# Nanobody mutations against an HTH cro/C1-type protein

The target is an HTH cro/C1-type domain-containing protein from Eubacteriales.

Target sequence: MPKEQIVCRRLKGLMAENDITVQNLSKKMGISEELLEQKINGGCDWLFVETMFIVKEFGFSEVKEVFPELY

Starting nanobody, numbered sequentially: QVQLQESGGGLVQAGGSLRLSCAASGRTSSIDSMGWFRQAPGKEREFVATINLEFDYTYYTDSVKGRFTISRDNAKNTVYLQMNSLKPDDTAVYYCAAETEGRMRPSDEEDYAYWGQGTQVTVSS

All structures and binding outcomes here come from computation rather than measurement.

## Y57F and R105P

Predicted consequence of Y57F and R105P: greatly weakened binding. In the starting design, Tyr57 in CDR2 rests against target Phe48, Leu70 and Tyr71, while Arg105 in CDR3 forms a salt bridge with target Glu4. Both hydrogen-bond to the Leu70 backbone. Neither new side chain can supply that bond, which may explain why no reliable pose emerges.

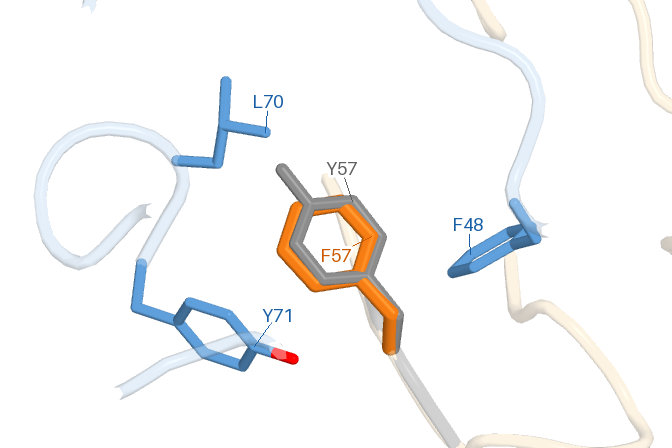
Y57F overlaid on the earlier pose near Phe48, Leu70 and Tyr71, with the old side chain gray, the new one orange and target residues blue. The close-ups each come from a single predicted structure, whose polar contacts are dashed; the text follows the consensus of the predictions, so the two can differ.

## M104F and R105N

The M104F/R105N variant shows far poorer predicted binding. Met104 in CDR3 nestles among target Trp46, Phe48, Thr51 and Leu70. Phenylalanine stays hydrophobic but is stiffer, and asparagine lacks arginine's charge and reach. The pose is uncertain, and either mutation could be responsible.

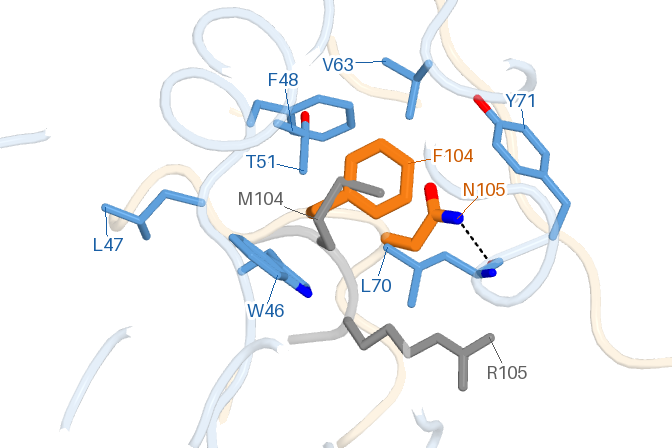
M104F and R105N with target Trp46, Phe48, Thr51 and Leu70.

## Y57R and R105D

Variant Y57R/R105D, scored against the target: a large loss in predicted affinity. No convincing complex forms. Arginine brings charge to Tyr57's largely hydrophobic surroundings, and aspartate may be repelled by target Glu4 and Asp45.

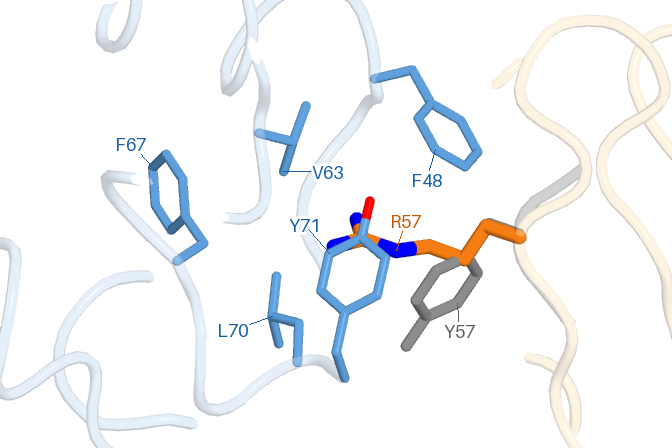
Y57R overlaid on the earlier pose near target Phe48, Leu70 and Tyr71.

## N52F and R105D

Predicted binding after N52F and R105D is far weaker. Binder Asn52 in CDR2 touches target Phe48, where a bulky ring may not fit. Its effect is unclear, since the charge reversal at 105 recurs and the pose is unresolved.

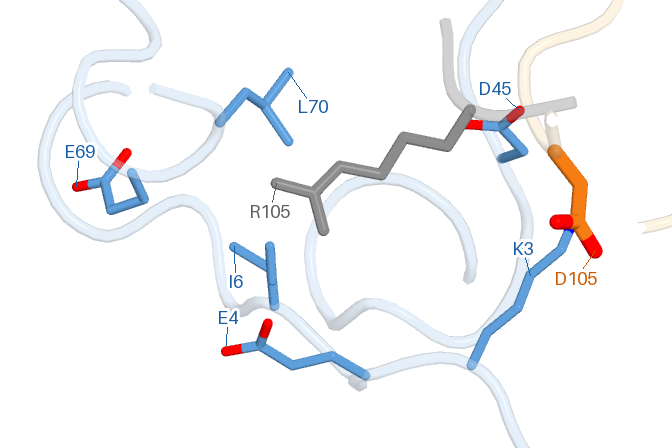
R105D overlaid on the earlier pose near target Lys3, Glu4 and Asp45.

## F55M and G102V

Expected consequence of F55M and G102V: much weaker binding, with no dependable pose. Phe55 in CDR2 covers target Phe48 and Met52, and Gly102 in CDR3 makes a backbone-to-backbone hydrogen bond with Phe48. Methionine gives up aromatic packing, while branched valine may hinder that close approach.

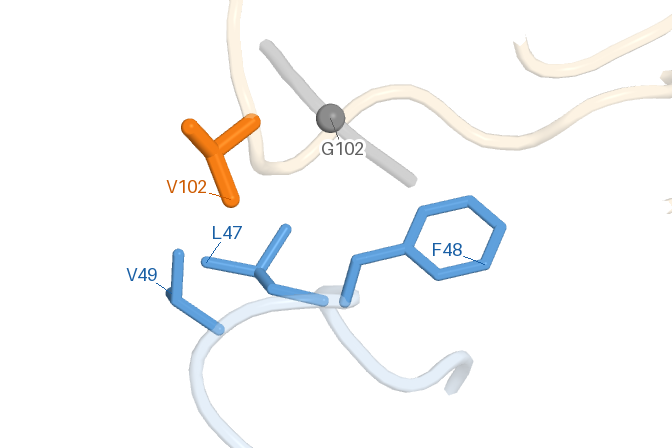
G102V overlaid on the earlier pose near target Leu47, Phe48 and Val49.

## R105I and D108S

The R105I/D108S variant shows much poorer modelled binding. It removes two CDR3 salt bridges, Arg105 to target Glu4 and Asp108 to target Lys3. Losing both could unmoor the loop, and its placement becomes uncertain.

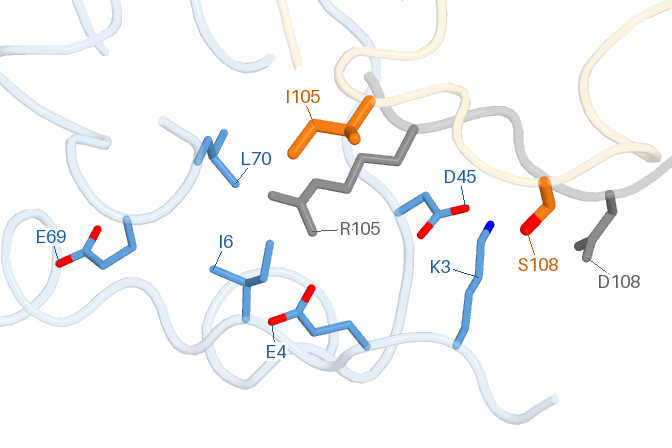
R105I and D108S with target Lys3, Glu4 and Asp45.

## Y57K and D108Y

Variant Y57K/D108Y, set against the target: a steep drop in computed affinity. Lysine removes the ring lying against target Phe48, and tyrosine cannot form a salt bridge with target Lys3. Without a trustworthy pose, these remain only possible causes.

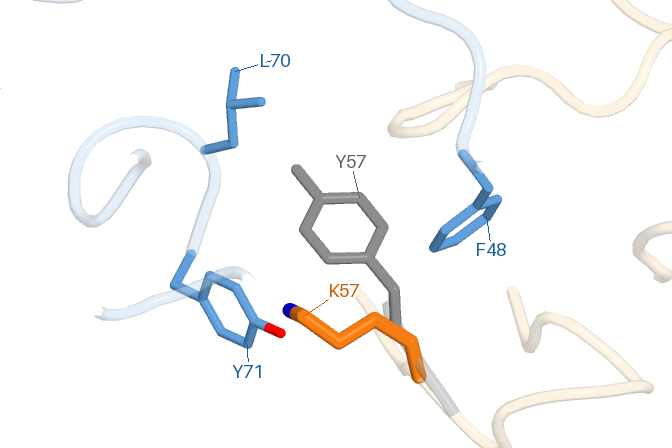
Y57K with target Phe48, Leu70 and Tyr71.

## M104L and E109P

Binding after M104L and E109P is predicted to be far weaker, and docking is ambiguous. Branched leucine may fit Met104's niche poorly. Glu109 has no lasting target contact, but proline there could distort CDR3.

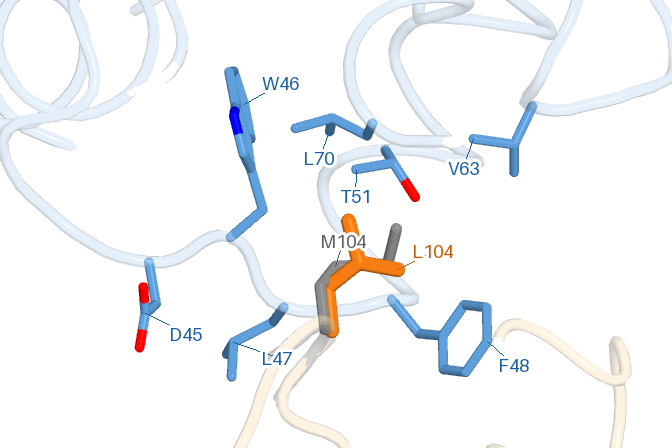
M104L with target Trp46, Phe48, Thr51 and Leu70.

## R105H and P106H

Modelled consequence of R105H and P106H: sharply weakened binding, without a settled pose. Histidine is shorter than Arg105 and mostly neutral, so the bridge to target Glu4 probably goes. Pro106 only grazes target Asp45, but its rigidity may shape the loop.

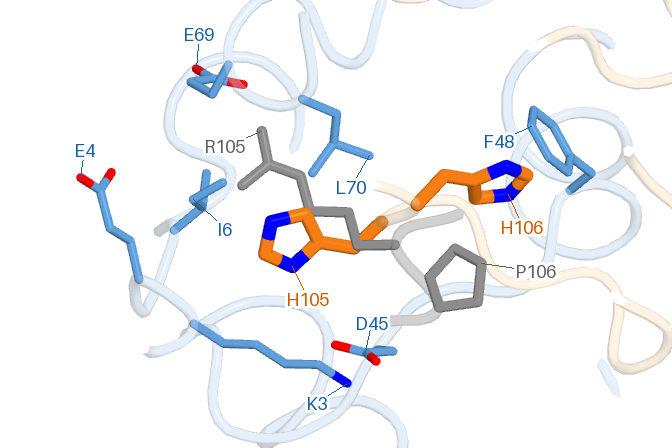
R105H and P106H with target Glu4, Asp45 and Leu70.

## S107P and D108K

The S107P/D108K variant shows far poorer expected binding and no credible pose. Ser107 merely brushes target Lys3, though proline would constrain its backbone. Lysine at 108 may turn attraction to Lys3 into repulsion.

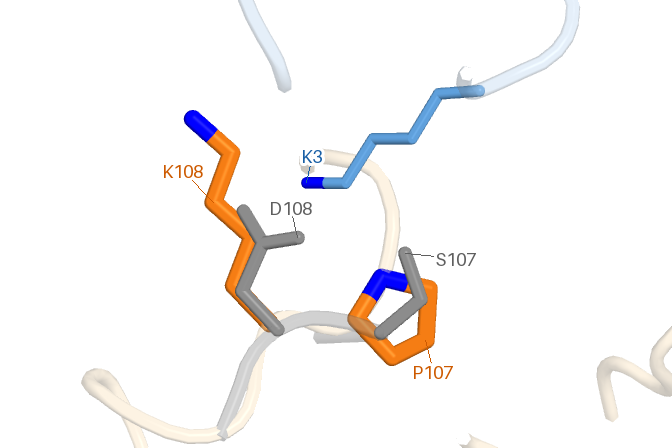
S107P and D108K overlaid on the earlier pose near target Lys3.

## E101Q and M104W

Variant E101Q/M104W, scored against the target: a gain in predicted affinity. It replaces the starting design as the running best. Gln101 in CDR3, like the glutamate before it, hardly meets target Leu47. Trp104 keeps contact with target Phe48, gives up Trp46, Thr51 and Leu70, and reaches Val63 and Tyr71, hydrogen-bonding to the latter. Its broad ring plausibly suits this hydrophobic patch, although the two mutations are not tested separately.

The pose also shifts. Binder Tyr57 leaves target Leu70 and Tyr71 and picks up Met52 and Glu62, while binder Phe55 gains target Val49.

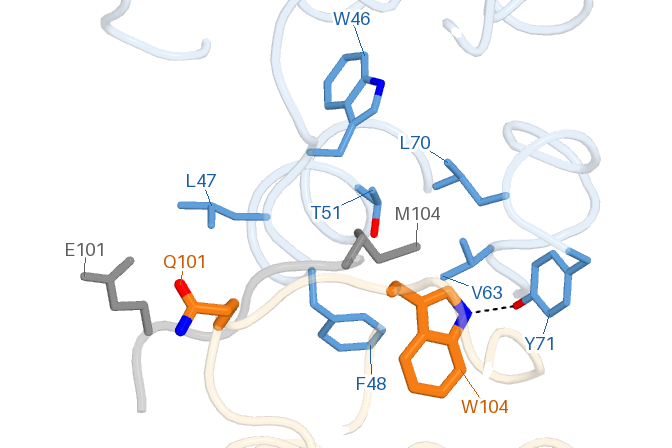
E101Q and M104W with target Leu47, Phe48, Val63 and Tyr71.

## R103M and E110W

Predicted binding after R103M and E110W is far weaker than for the new running best. Arg103 in CDR3 forms a salt bridge with target Asp45, whereas neutral methionine only skims that area. Position 110 makes no persistent contact with either side chain. The lost bridge may contribute, as may a shift that takes binder Tyr57 off target Phe48 and Met52.

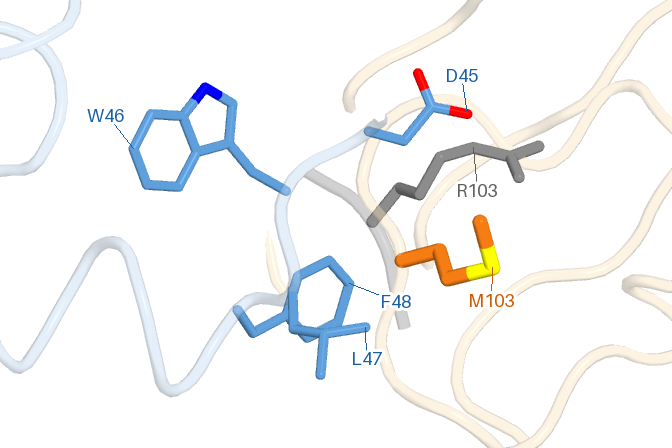
R103M with target Asp45, Trp46, Leu47 and Phe48.

## G102R and E110F

Computed consequence of G102R and E110F: weakened binding. Arg102 retains glycine's backbone bond with target Phe48, and Phe110 adds a contact with target Met1. These contacts do not explain the decline.

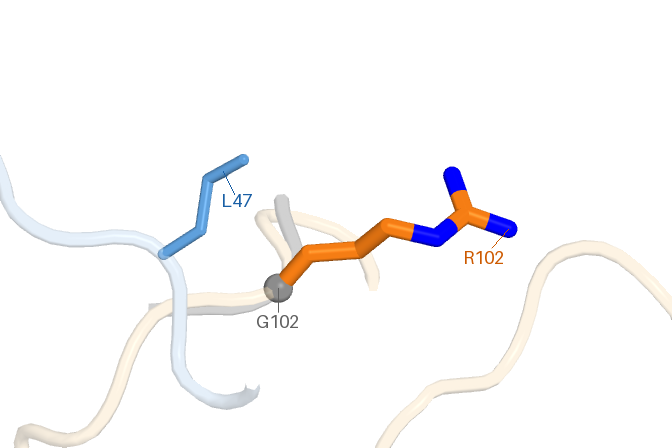
G102R beside target Leu47.

## Y57K and S107N

The Y57K/S107N variant shows far poorer predicted binding, with an indeterminate pose. Tyr57 now lies against target Phe48, Met52, Glu62 and Val63, hydrogen-bonding to Glu62 and the Val63 backbone. Lysine could pair with Glu62 but probably suits the hydrophobic neighbours badly. Ser107 has only a glancing contact with target Tyr71 to lose.

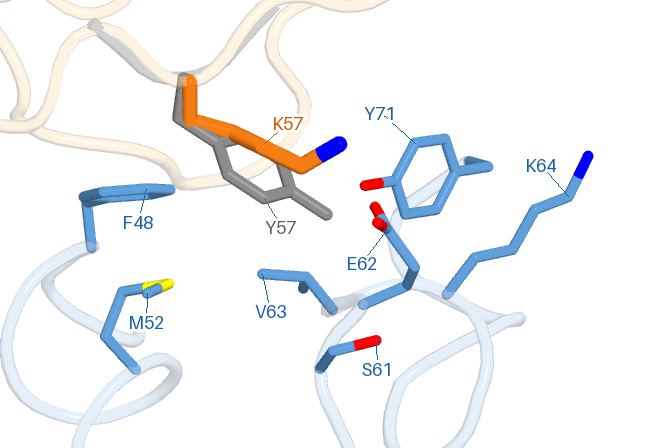
Y57K overlaid on the earlier pose near target Phe48, Met52, Glu62 and Val63.

## R103I and R105K

Variant R103I/R105K, set against the target: a large loss in modelled affinity, with no clear docking. Isoleucine cannot keep Arg103's bridge to target Asp45. In the running best, Arg105 lies along target Ile6 and Leu70 and bonds to the Leu70 backbone, a fit lysine may not reproduce despite its matching charge.

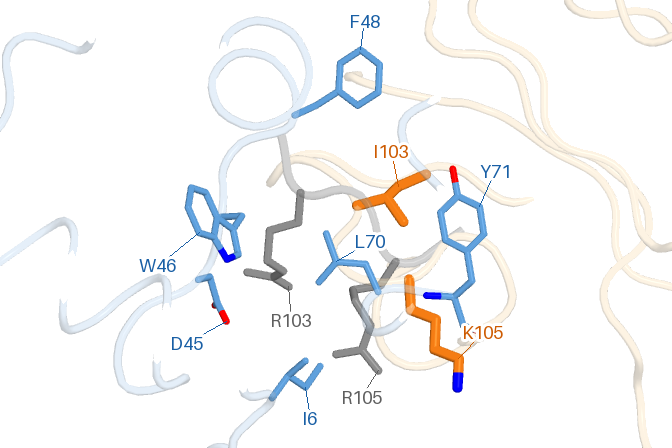
R103I and R105K overlaid on the earlier pose near target Ile6, Asp45 and Leu70.

## R103G and S107R

Binding after R103G and S107R is expected to be far weaker, and the pose is doubtful. Glycine removes the bridge to target Asp45 and may loosen CDR3. Arginine at 107, where serine scarcely meets target Tyr71, evidently does not compensate.

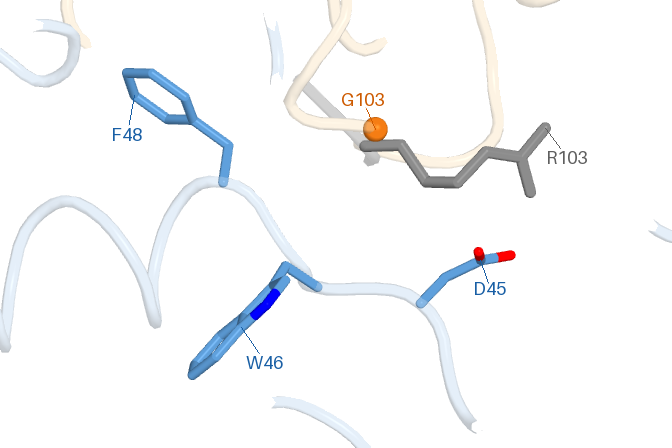
R103G overlaid on the earlier pose near target Asp45, Trp46 and Phe48.

## Y57V and R105H

Predicted consequence of Y57V and R105H: strengthened binding. This variant becomes the running best, keeping E101Q and M104W. Val57 trades tyrosine's wider contacts for packing against target Tyr71. His105 loses target Ile6 but keeps the packing and hydrogen bond with Leu70, and its backbone bonds to target Lys3 and Asp45.

The pose moves again, bringing binder Asp32 (CDR1) and Glu54 (CDR2) onto target Phe48, and binder Phe55 onto target Val63. Binder Arg103 stops packing against target Asp45. The smaller side chains may permit this reseating, but neither can be credited alone. R105H fared badly alongside P106H on the starting design, so context appears to matter.

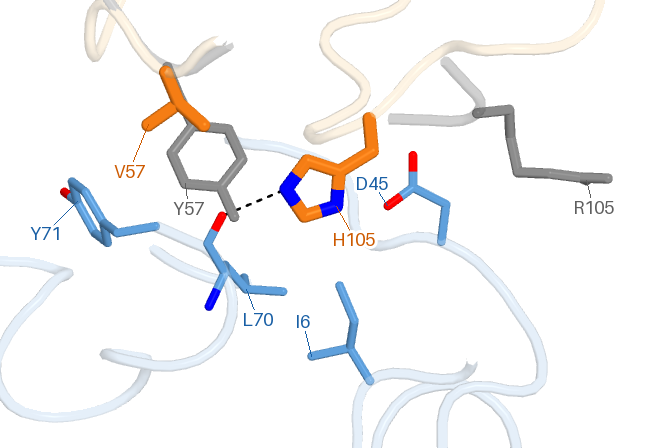
Y57V and R105H, with the old binder overlaid on the new pose, near target Ile6, Asp45, Leu70 and Tyr71.

## What the target wants

The overall best design carries Y57V, E101Q, M104W and R105H. Its predicted binding is far better than the starting design's, and its interface is modelled with confidence.

Final sequence: QVQLQESGGGLVQAGGSLRLSCAASGRTSSIDSMGWFRQAPGKEREFVATINLEFDVTYYTDSVKGRFTISRDNAKNTVYLQMNSLKPDDTAVYYCAAETQGRWHPSDEEDYAYWGQGTQVTVSS

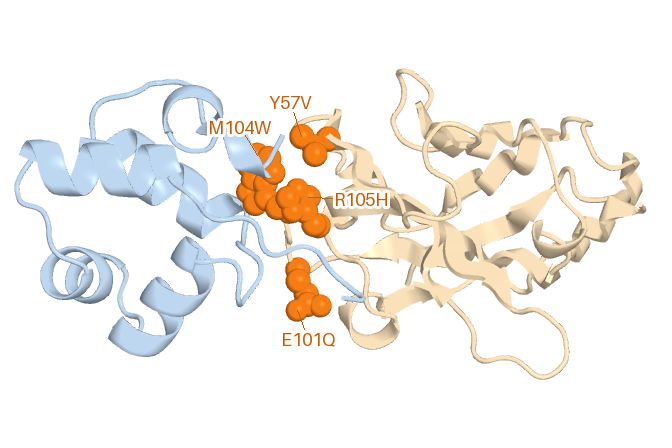
The final complex, with the target pale blue, the binder pale orange and the mutated side chains as orange spheres.

The predictions favor enclosing target Phe48, with binder Asp32, Asn52, Glu54 and Phe55 packed against it and Gly102 bonded to its backbone. At the centre they favor tryptophan at 104, which in the final pose touches target Trp46, Leu47, Phe48, Thr51, Val63, Leu70 and Tyr71 and hydrogen-bonds to Thr51 and the Trp46 backbone.

Alongside it, they favor a small hydrophobic residue at 57, against target Tyr71, paired with a hydrogen-bond donor such as histidine at 105 for the target Leu70 backbone. Binder Ser107 adds a hydrogen bond to target Lys3.

They disfavor positive charge at 57, negative charge at 105, new prolines in CDR3, and replacing Gly102, Arg103 or Asp108. Each warning rests on paired mutations, many without a reliable pose, so none is established for a single position.